Side-chain swaps in a minibinder against peptide methionine sulfoxide reductase MsrB

The starting design was an 82-residue minibinder that laid two helices against a surface of MsrB made mostly of loops. All structures and effects described here were computed, not measured.

Target sequence: MSRDEPRFDPERDEEWRSRLTPLQYHVTREGGTERPGTGSLNMEDRDGDYFCICCGNLLFTSQMKYDSGCGWPAFHTEHPEAGIRRLEDTSHGMVRVEVRCKDCDAHLGHVFDDGPLSLGGERYCINSASLDFVPEASQ

Starting design: QLLTEEDMEEAVRVYSRALVKSARKIRAGEDVERSKRLAKFYAERFRRLLKKTKEPERFFRMLVEKLEKELPGFDWEKVLKQ

The predicted pose of the binder on its target:
Amino acid sequence: MSRDEPRFDPERDEEWRSRLTPLQYHVTREGGTERPGTGSLNMEDRDGDYFCICCGNLLFTSQMKYDSGCGWPAFHTEHPEAGIRRLEDTSHGMVRVEVRCKDCDAHLGHVFDDGPLSLGGERYCINSASLDFVPEASQ
Amino acid sequence: QLLTEEDMEEAVRVYSRALVKSARKIRAGEDVERSKRLAKFYAERFRRLLKKTKEPERFFRMLVEKLEKELPGFDWEKVLKQ
């Protein structure tokens, strides 16, 4: 196990398996990726907050979301308290930067340096299945 | 690399919206400490973009004018100069 991967915790894993949908579990715990254009949050444009589906860590606000046209939810930055971890990912014959939740190590997606320069130049490309969106009207 | 006029106009639009939302929460007493931290964060990010334009004073003024229009009387100078 690399030093960047947490130890498997069977009690947490049992809770996740019982609560998460199969897709949510596959993405967050097994490093899966949603098919482009299929995620439920791709077109989400309401004011609100995006939390880690596994542990509830606050990851993004709606003001950080933008329309990249890439088929997944895109954010130009993370919440300053999110502490999202970045890991080199050389799978699939390319070098990418994987992003994971700091608290539960859920796979979220990847961050790229091709984001809008007007917003800082980064693009967090995040699976909808890793996020729990809470609209501001319900808070 | 230098940002275009269009880039900076977009930055003003996006960051003014985010800053106003945070400020409204502060004034309303809702999540005040988190909203202050978010406002500081957005201001810092905009300041970094100002270093990438030939006209930082003009775009700073554009942001301030938009903020004052949307939420008059809030102490924007304090937030933007942290």
């Amino acid at each position: 196990m690399s030093r960047d991967e947490p130890r498997f915790d069977p009690e947490r894993d049992e809770e996740w398996r019982s609560r998460l949908t199969p897709l949510q579990y596959h993405v967050t715990r097994e490093g899966g990726t949603e098919r482009p254009g299929t995620g439920s949050l791709n077109m989400e444009d309401r004011d609100g907050d995006y939390f880690c589906i596994c542990c509830g860590n606050l990851l993004f606000t709606s003001q950080m979301k933008y329309d990249s046209g890439c088929g997944w939810p895109a954010f130009h930055t993370e919440h300053p308290e999110a502490g999202i971890r970045r890991l080199e990912d050389t799978s699939h014959g390319m070098v990418r930067v994987e992003v994971r939740c700091k608290d539960c190590d859920a796979h979220l997606g990847h961050v790229f340096d091709d984001g809008p320069l007007s917003l800082g130049g980064e693009r967090y490309c995040i699976n909808s299945a890793s996020l729990d969106f809470v609209p501001e009207a319900s808070q | 690399q230098l940002l275009t006029e269009e880039d900076m106009e977009e930055a003003v639009r996006v960051y003014s919206r985010a800053l106003v939302k945070s400020a409204r929460k502060i004034r309303a007493g809702e999540d005040v400490e988190r909203s202050k931290r978010l406002a500081k964060f957005y201001a810092e990010r905009f300041r970094r973009l100002l270093k990438k334009t030939k006209e930082p004073e003009r775009f700073f003024r554009m942001l301030v004018e938009k903020l004052e229009k949307e939420l008059p009387g809030f102490d924007w100078e304090k937030v933007l100069k942290q």

Binder L3, followed by D7, E10 and V14 of helix 1, lined the target's L117–L119 loop. Further along, A18 and K21 met target Q63, and K21 and K25 formed salt bridges with target E136. On helix 2, Y42 engaged target T61 and M64, while R37, L38, F41 and R45 covered the target's T77–E81 loop. Each variant was made from, and compared with, the best design at that point, termed the parent.

1. Swapping in E10N + Y42R gave a far weaker predicted binder. In the parent, E10 rested against target S118, and Y42 hydrogen-bonded to target T61 while lying against M64. The variant could not be placed reliably on the target. Loss of the tyrosine's combined polar and nonpolar contacts was a plausible cause, but this variant did not separate the two swaps.

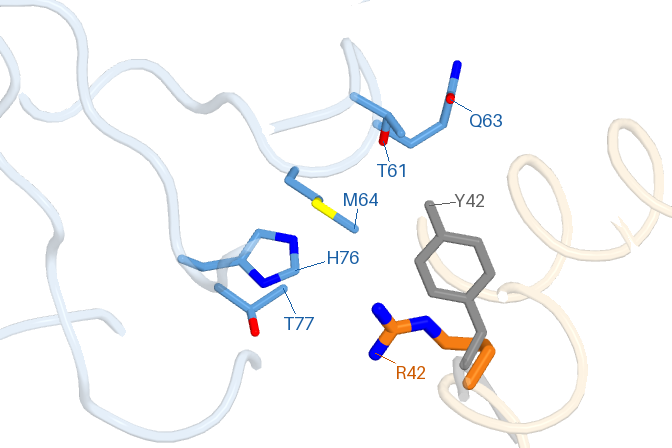
Y42R laid onto the parent's pose, with the old side chain in gray, the new one in orange and target T61, Q63, M64, H76 and T77 in blue. These views use one predicted model apiece and draw its polar contacts as dashes; the text counts only contacts that most of the models share.

2. Carrying Y42A, the binder was severely impaired in predicted binding, and no dependable pose emerged. Alanine has neither the hydroxyl that bonded to target T61 nor the ring that covered target M64. The result suggested that this one tyrosine did much to anchor helix 2.

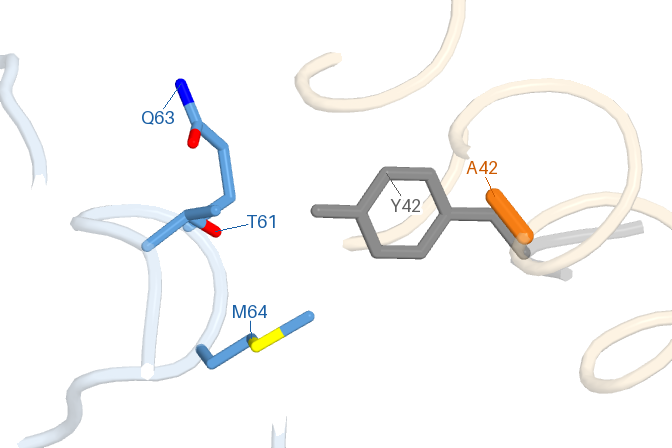
Y42A beside target T61, Q63 and M64.

3. The R34E variant was predicted to bind much worse than the parent. R34 had leaned on target L58, whereas the variant adopted a different pose, with E34 salt-bridged to target K102 but close to the like charge of target E81. An acid probably suited this neighborhood poorly, and the new ion pair did not make up the loss.

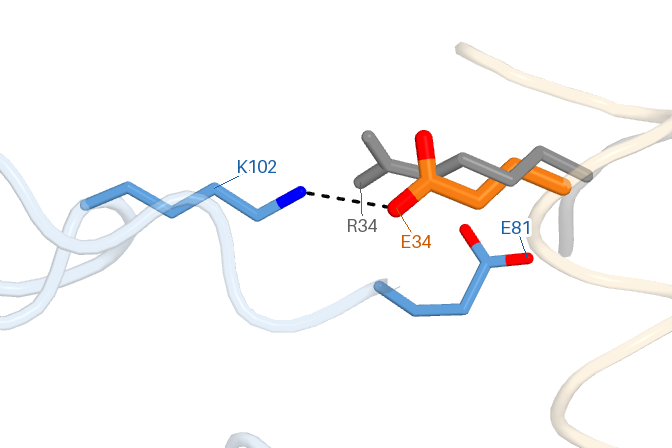
R34E with the parent superposed, shown with target E81 and K102.

4. The F41I + R45Q variant looked like a far worse binder in the prediction, with no well-defined placement. F41 had covered target T77 and P80, and R45 had hydrogen-bonded to both target T77 and the backbone of L119, linking two target loops. The shorter glutamine may not have spanned that gap, and isoleucine lacks a flat ring, but neither swap could be blamed individually.

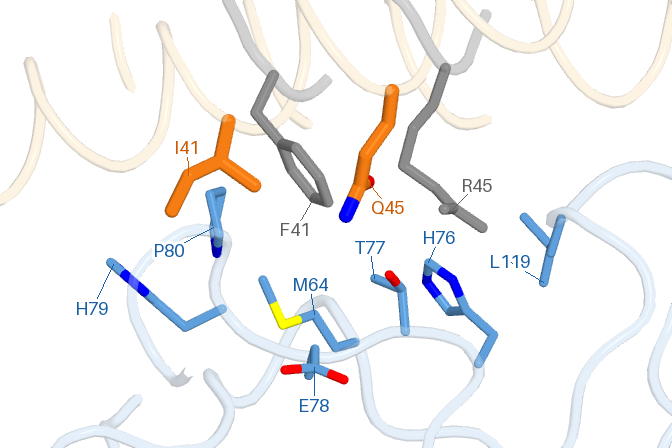
F41I + R45Q among target M64, H76 to P80, and L119.

5. With R34H swapped in, predicted binding stayed about level, and the parent was retained. Histidine traded the contact with target L58 for a hydrogen bond to target H79, while binder R37 and L38 gained contacts with target E81 and T61, respectively. Since histidine is mostly neutral, position 34 appeared to tolerate losing its positive charge, though not acquiring a negative one.

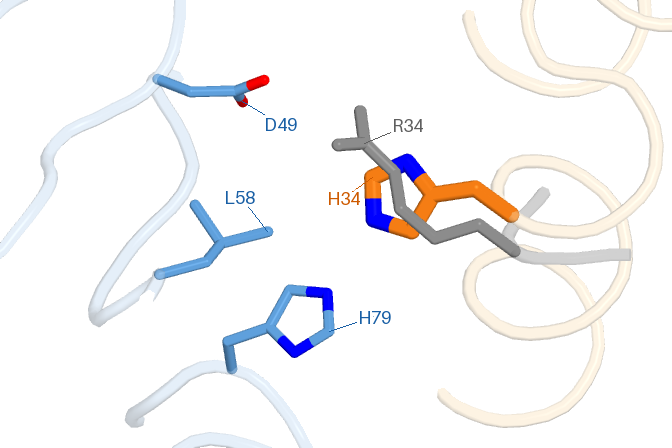
R34H near target D49, L58 and H79.

6. Carrying L38F, the binder was greatly impaired in modelled binding. L38 had sat against target P80, and with phenylalanine there the binder's position became uncertain. Both side chains are hydrophobic, so the likelier difficulty was shape: a rigid ring may have been too bulky for the space beside the proline.

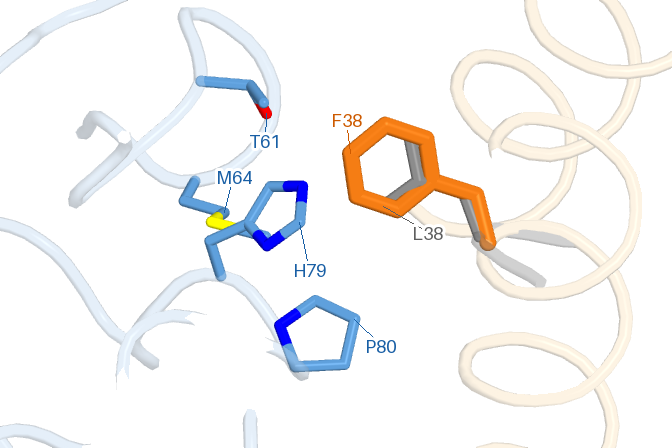
L38F with target T61, M64, H79 and P80.

7. The D7Q variant was predicted to bind better and became the parent. Both aspartate and glutamine at this helix 1 position touched target S118, so the contacts did not explain the gain. Removing a negative charge may have helped against a site rich in acidic residues, and glutamine is also generally more favorable within a helix.

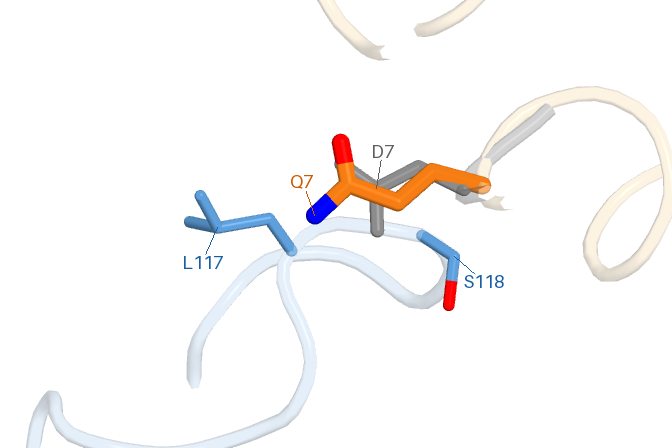
D7Q next to target L117 and S118.

8. The K52R variant looked neither better nor worse in predicted binding and was not carried forward. Neither side chain at this helix 2 position made a lasting contact with the target, and the positive charge was conserved. Binder F41 picked up a contact with target M64, without evident benefit.

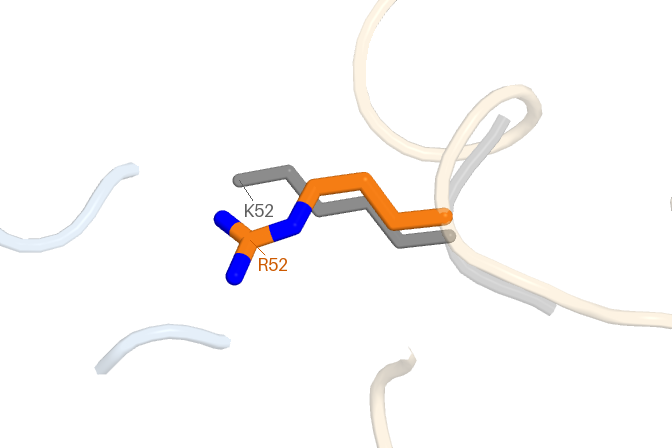
K52R, with no target residue near enough to be drawn.

9. Swapping in R17K + F41H produced a weaker predicted binder. Position 17 had no persistent target contact in either form. H41 stayed against target P80 and hydrogen-bonded to target T77 and the E78 backbone. Binder L38 and R45 also gained contacts, although Q7 lost target S118. The added hydrogen bonds may not have repaid the cost of burying a more polar ring, but a contribution from R17K could not be excluded.

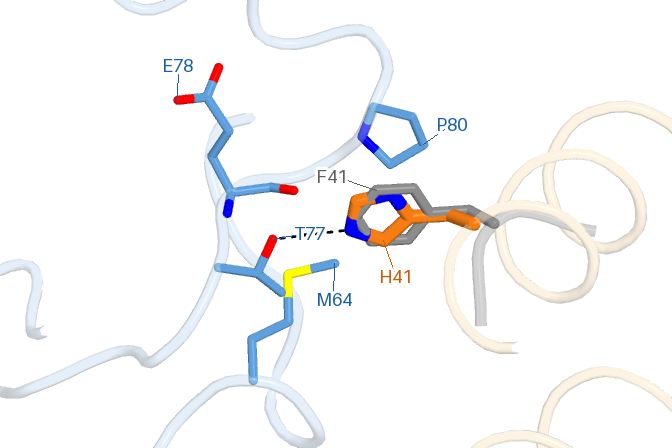
F41H with target M64, T77, E78 and P80.

10. Carrying L3V + F41M, the binder fell far below the parent in predicted binding. The shorter V3 no longer held target L117, whereas M41 kept the contacts with target T77 and P80. Binder Q7 and E10 both left target S118, and Y42 lost its hydrogen bond to target T61. Despite new contacts from binder R37 and L38, the pair of swaps appeared to loosen the fit of both helices.

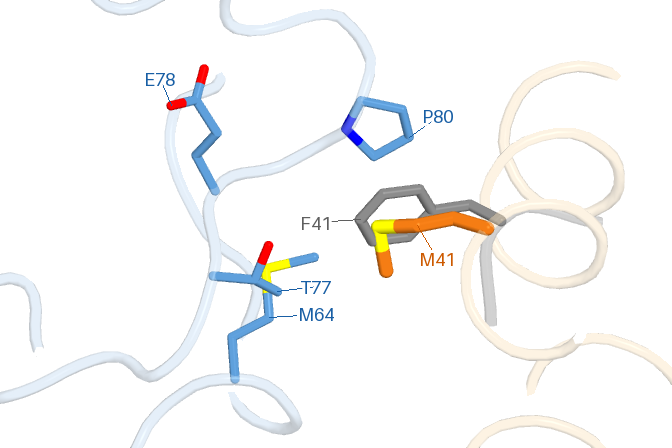
F41M beside target M64, T77, E78 and P80.

11. The R37Y variant was computed to bind worse than the parent. Tyrosine lay against target P80 and E81, but the salt bridge that arginine had made with E81 was gone. At this position, a complementary charge seemed to be worth more than contact from an aromatic ring.

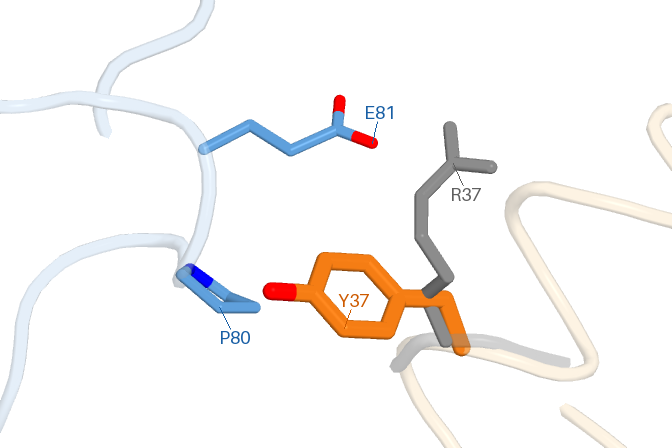
R37Y alongside target P80 and E81.

12. The Y42R variant looked like a much poorer binder in the prediction and could not be positioned with confidence. The swap was thus damaging even without E10N, its partner in variant 1. Arginine is long and can donate hydrogen bonds, yet like alanine it failed to replace tyrosine, suggesting that target T61 and M64 favored an uncharged ring with a polar tip.

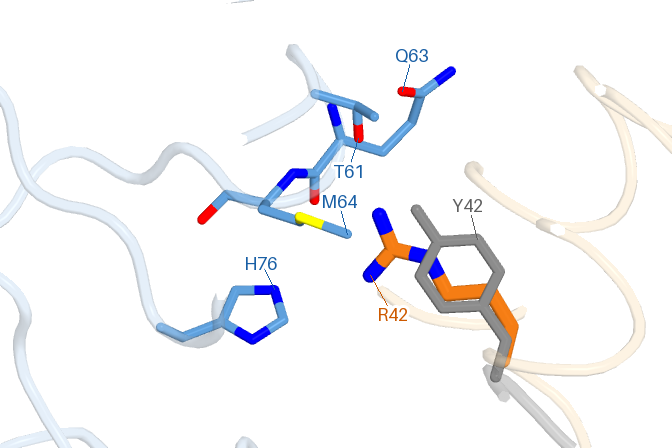
Y42R with target T61, Q63, M64 and H76.

13. Swapping in K25L weakened predicted binding. K25, on helix 1, had formed a salt bridge with target E136, which leucine only grazed. As with R37Y, the likely cost was the removal of a positive partner for a target carboxylate, to which a hydrocarbon side chain offers little.

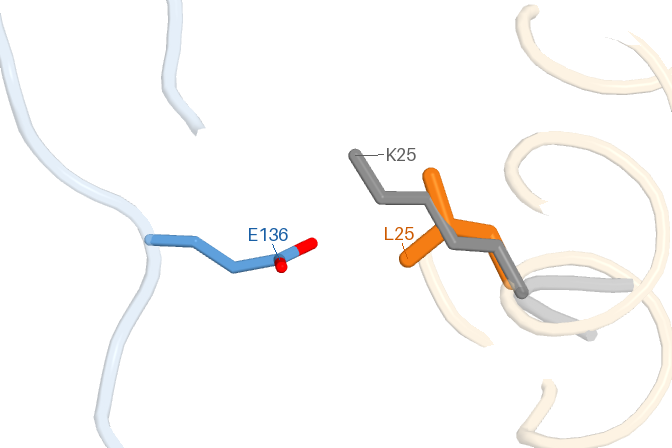
K25L near target E136.

14. Carrying L38W, the binder was heavily impaired in expected binding and had no reliable pose. Tryptophan is larger still than the phenylalanine of variant 6. Together, the two results supported the inference that the space against target P80 accommodated leucine but not a bulky aromatic group.

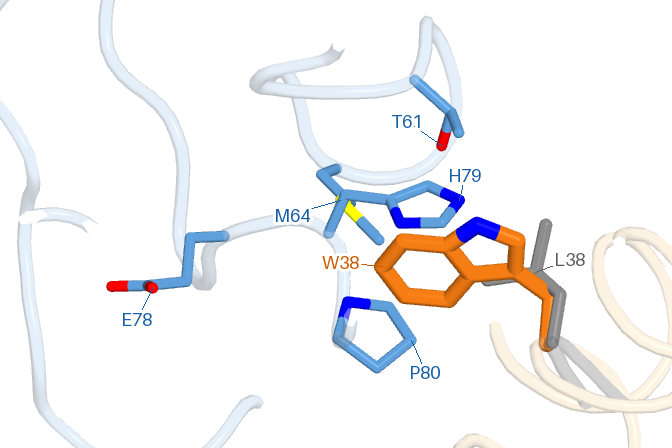
L38W laid onto the parent's pose, with target T61, M64, E78, H79 and P80.

15. The S22A + E30K variant was predicted to bind better, and both swaps joined D7Q in the parent. Neither position held a steady contact with the target before or after, so direct interactions gave no explanation. Alanine may have stabilized helix 1, and the charge reversal in the binder's loop may have suited the acidic site at a distance. Their separate contributions were unknown.

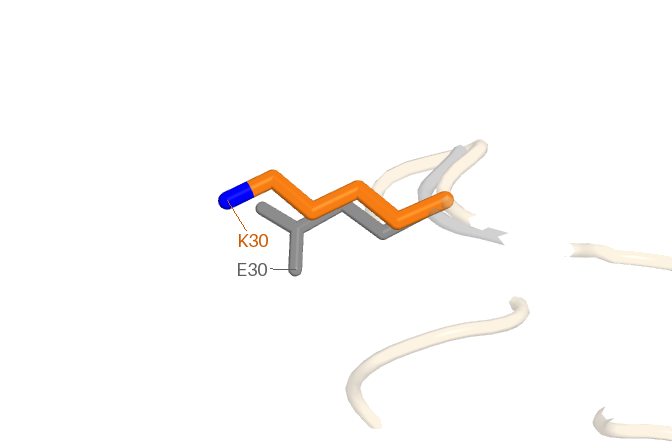
E30K, with no target residue within drawing range.

16. The A11L variant looked like a far worse binder as modelled. A11, on helix 1, had only brushed target S118, and leucine made no lasting target contact. The pose shifted, and on helix 2, R45 lost its hydrogen bond and packing with target T77 while L49 left target S118. A small residue at position 11 probably allowed the two helices to seat together against the target.

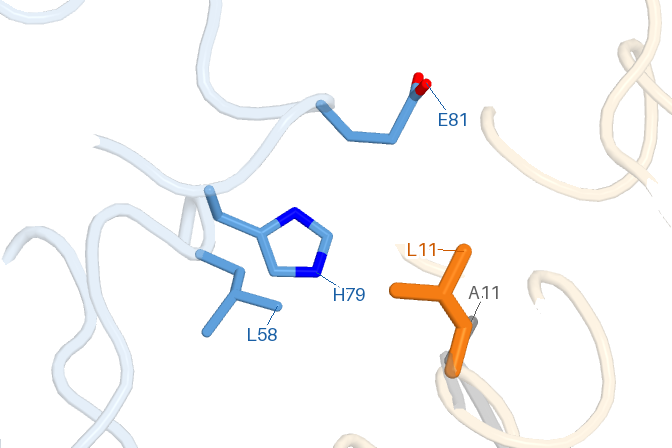
A11L with the parent superposed, shown with target L58, H79 and E81.

17. Swapping in E10S + V14M left a much weaker predicted binder whose placement was unresolved. E10 and V14 had rested on target S118 and L119, respectively. Serine may have been too short to reach that loop, or methionine too long to fit beside it, but neither swap was examined alone.

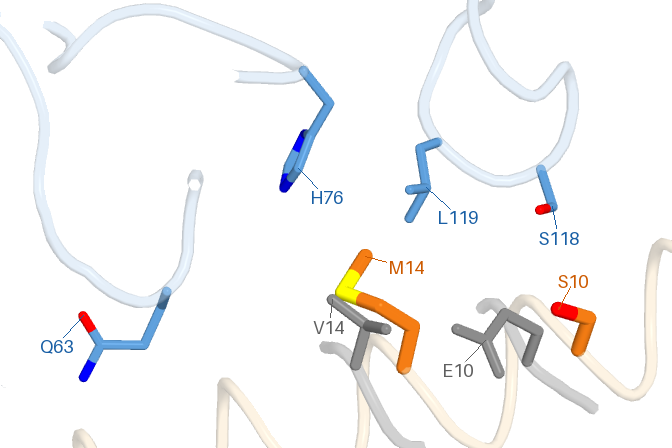
E10S + V14M with target Q63, H76, S118 and L119.

18. Carrying K36L, the binder was improved in predicted binding and became the parent. Neither lysine nor leucine at this helix 2 position made steady contact with the target, leaving the gain unexplained by the interface. Leucine favors helices and may have firmed up the binder's own fold just before R37 and L38.

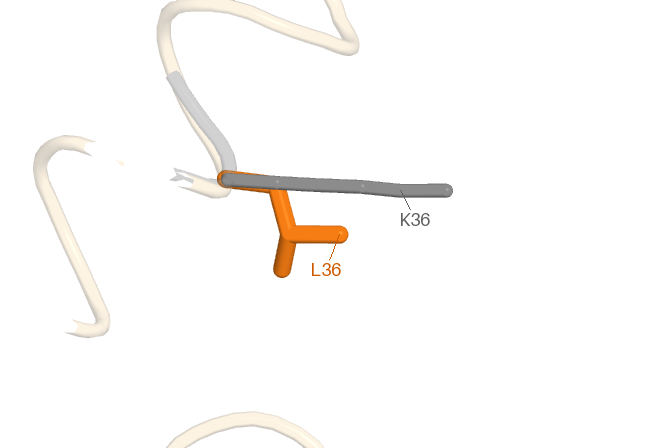
K36L, with no target residue close enough to appear.

19. The L3M + V14I variant was predicted to bind far worse and was set aside. M3 kept the contact with target L117 and added S118, and I14 still met target L119. However, binder Q7 and L49 both lost target S118. One or both of the new side chains may have crowded this loop away from its other partners.

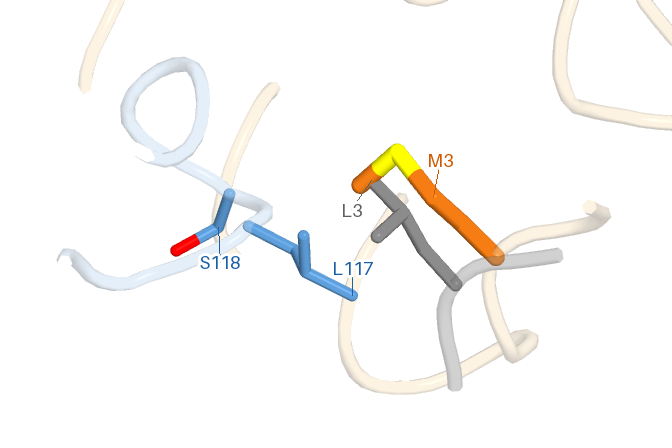
L3M next to target L117 and S118.

The best design overall was variant 18, which carried D7Q + S22A + E30K + K36L and was predicted to bind far better than the starting design.

Final design: QLLTEEQMEEAVRVYSRALVKAARKIRAGKDVERSLRLAKFYAERFRRLLKKTKEPERFFRMLVEKLEKELPGFDWEKVLKQ

Its confidently modelled interface used the same binder positions as the starting design. Within it, E10 now hydrogen-bonded to target S118, K21 formed its salt bridge with target D47 instead of E136, and R34 joined R37 in pairing with target E81.

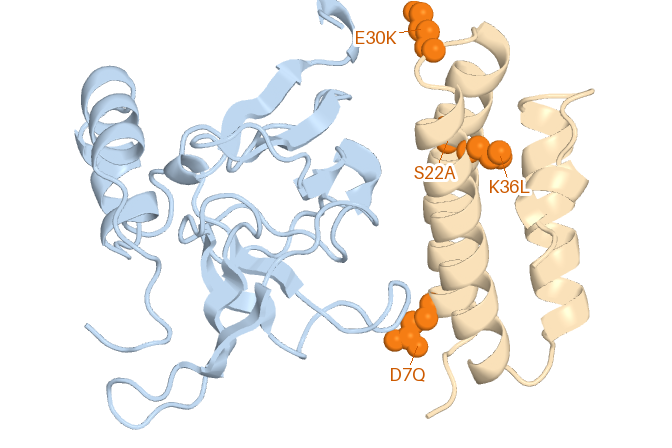
The whole final complex, with the target in pale blue, the binder in pale orange and the side chains that differ from the start as orange spheres.

At the center of the interface, the predictions favored tyrosine at binder position 42, against target T61 and M64, and leucine rather than a large aromatic residue at 38, against target P80. F41 and R45 were best retained over target T77, although they were changed only in paired swaps. Around this center, the predictions favored positive side chains at 25 and 37, facing target E136 and E81, and arginine or histidine rather than an acid at 34.

Along the target's L117–L119 loop, they favored glutamine over aspartate at binder position 7 and a small residue at 11, and every paired swap involving L3, E10 or V14 fared far worse. Added bulk beside the target's loops and the loss of salt bridges were disfavored, and extra contacts alone did not signal stronger predicted binding. The favored design kept the central side chains intact, shed negative charge and gained helix-forming residues, mostly outside the contact surface.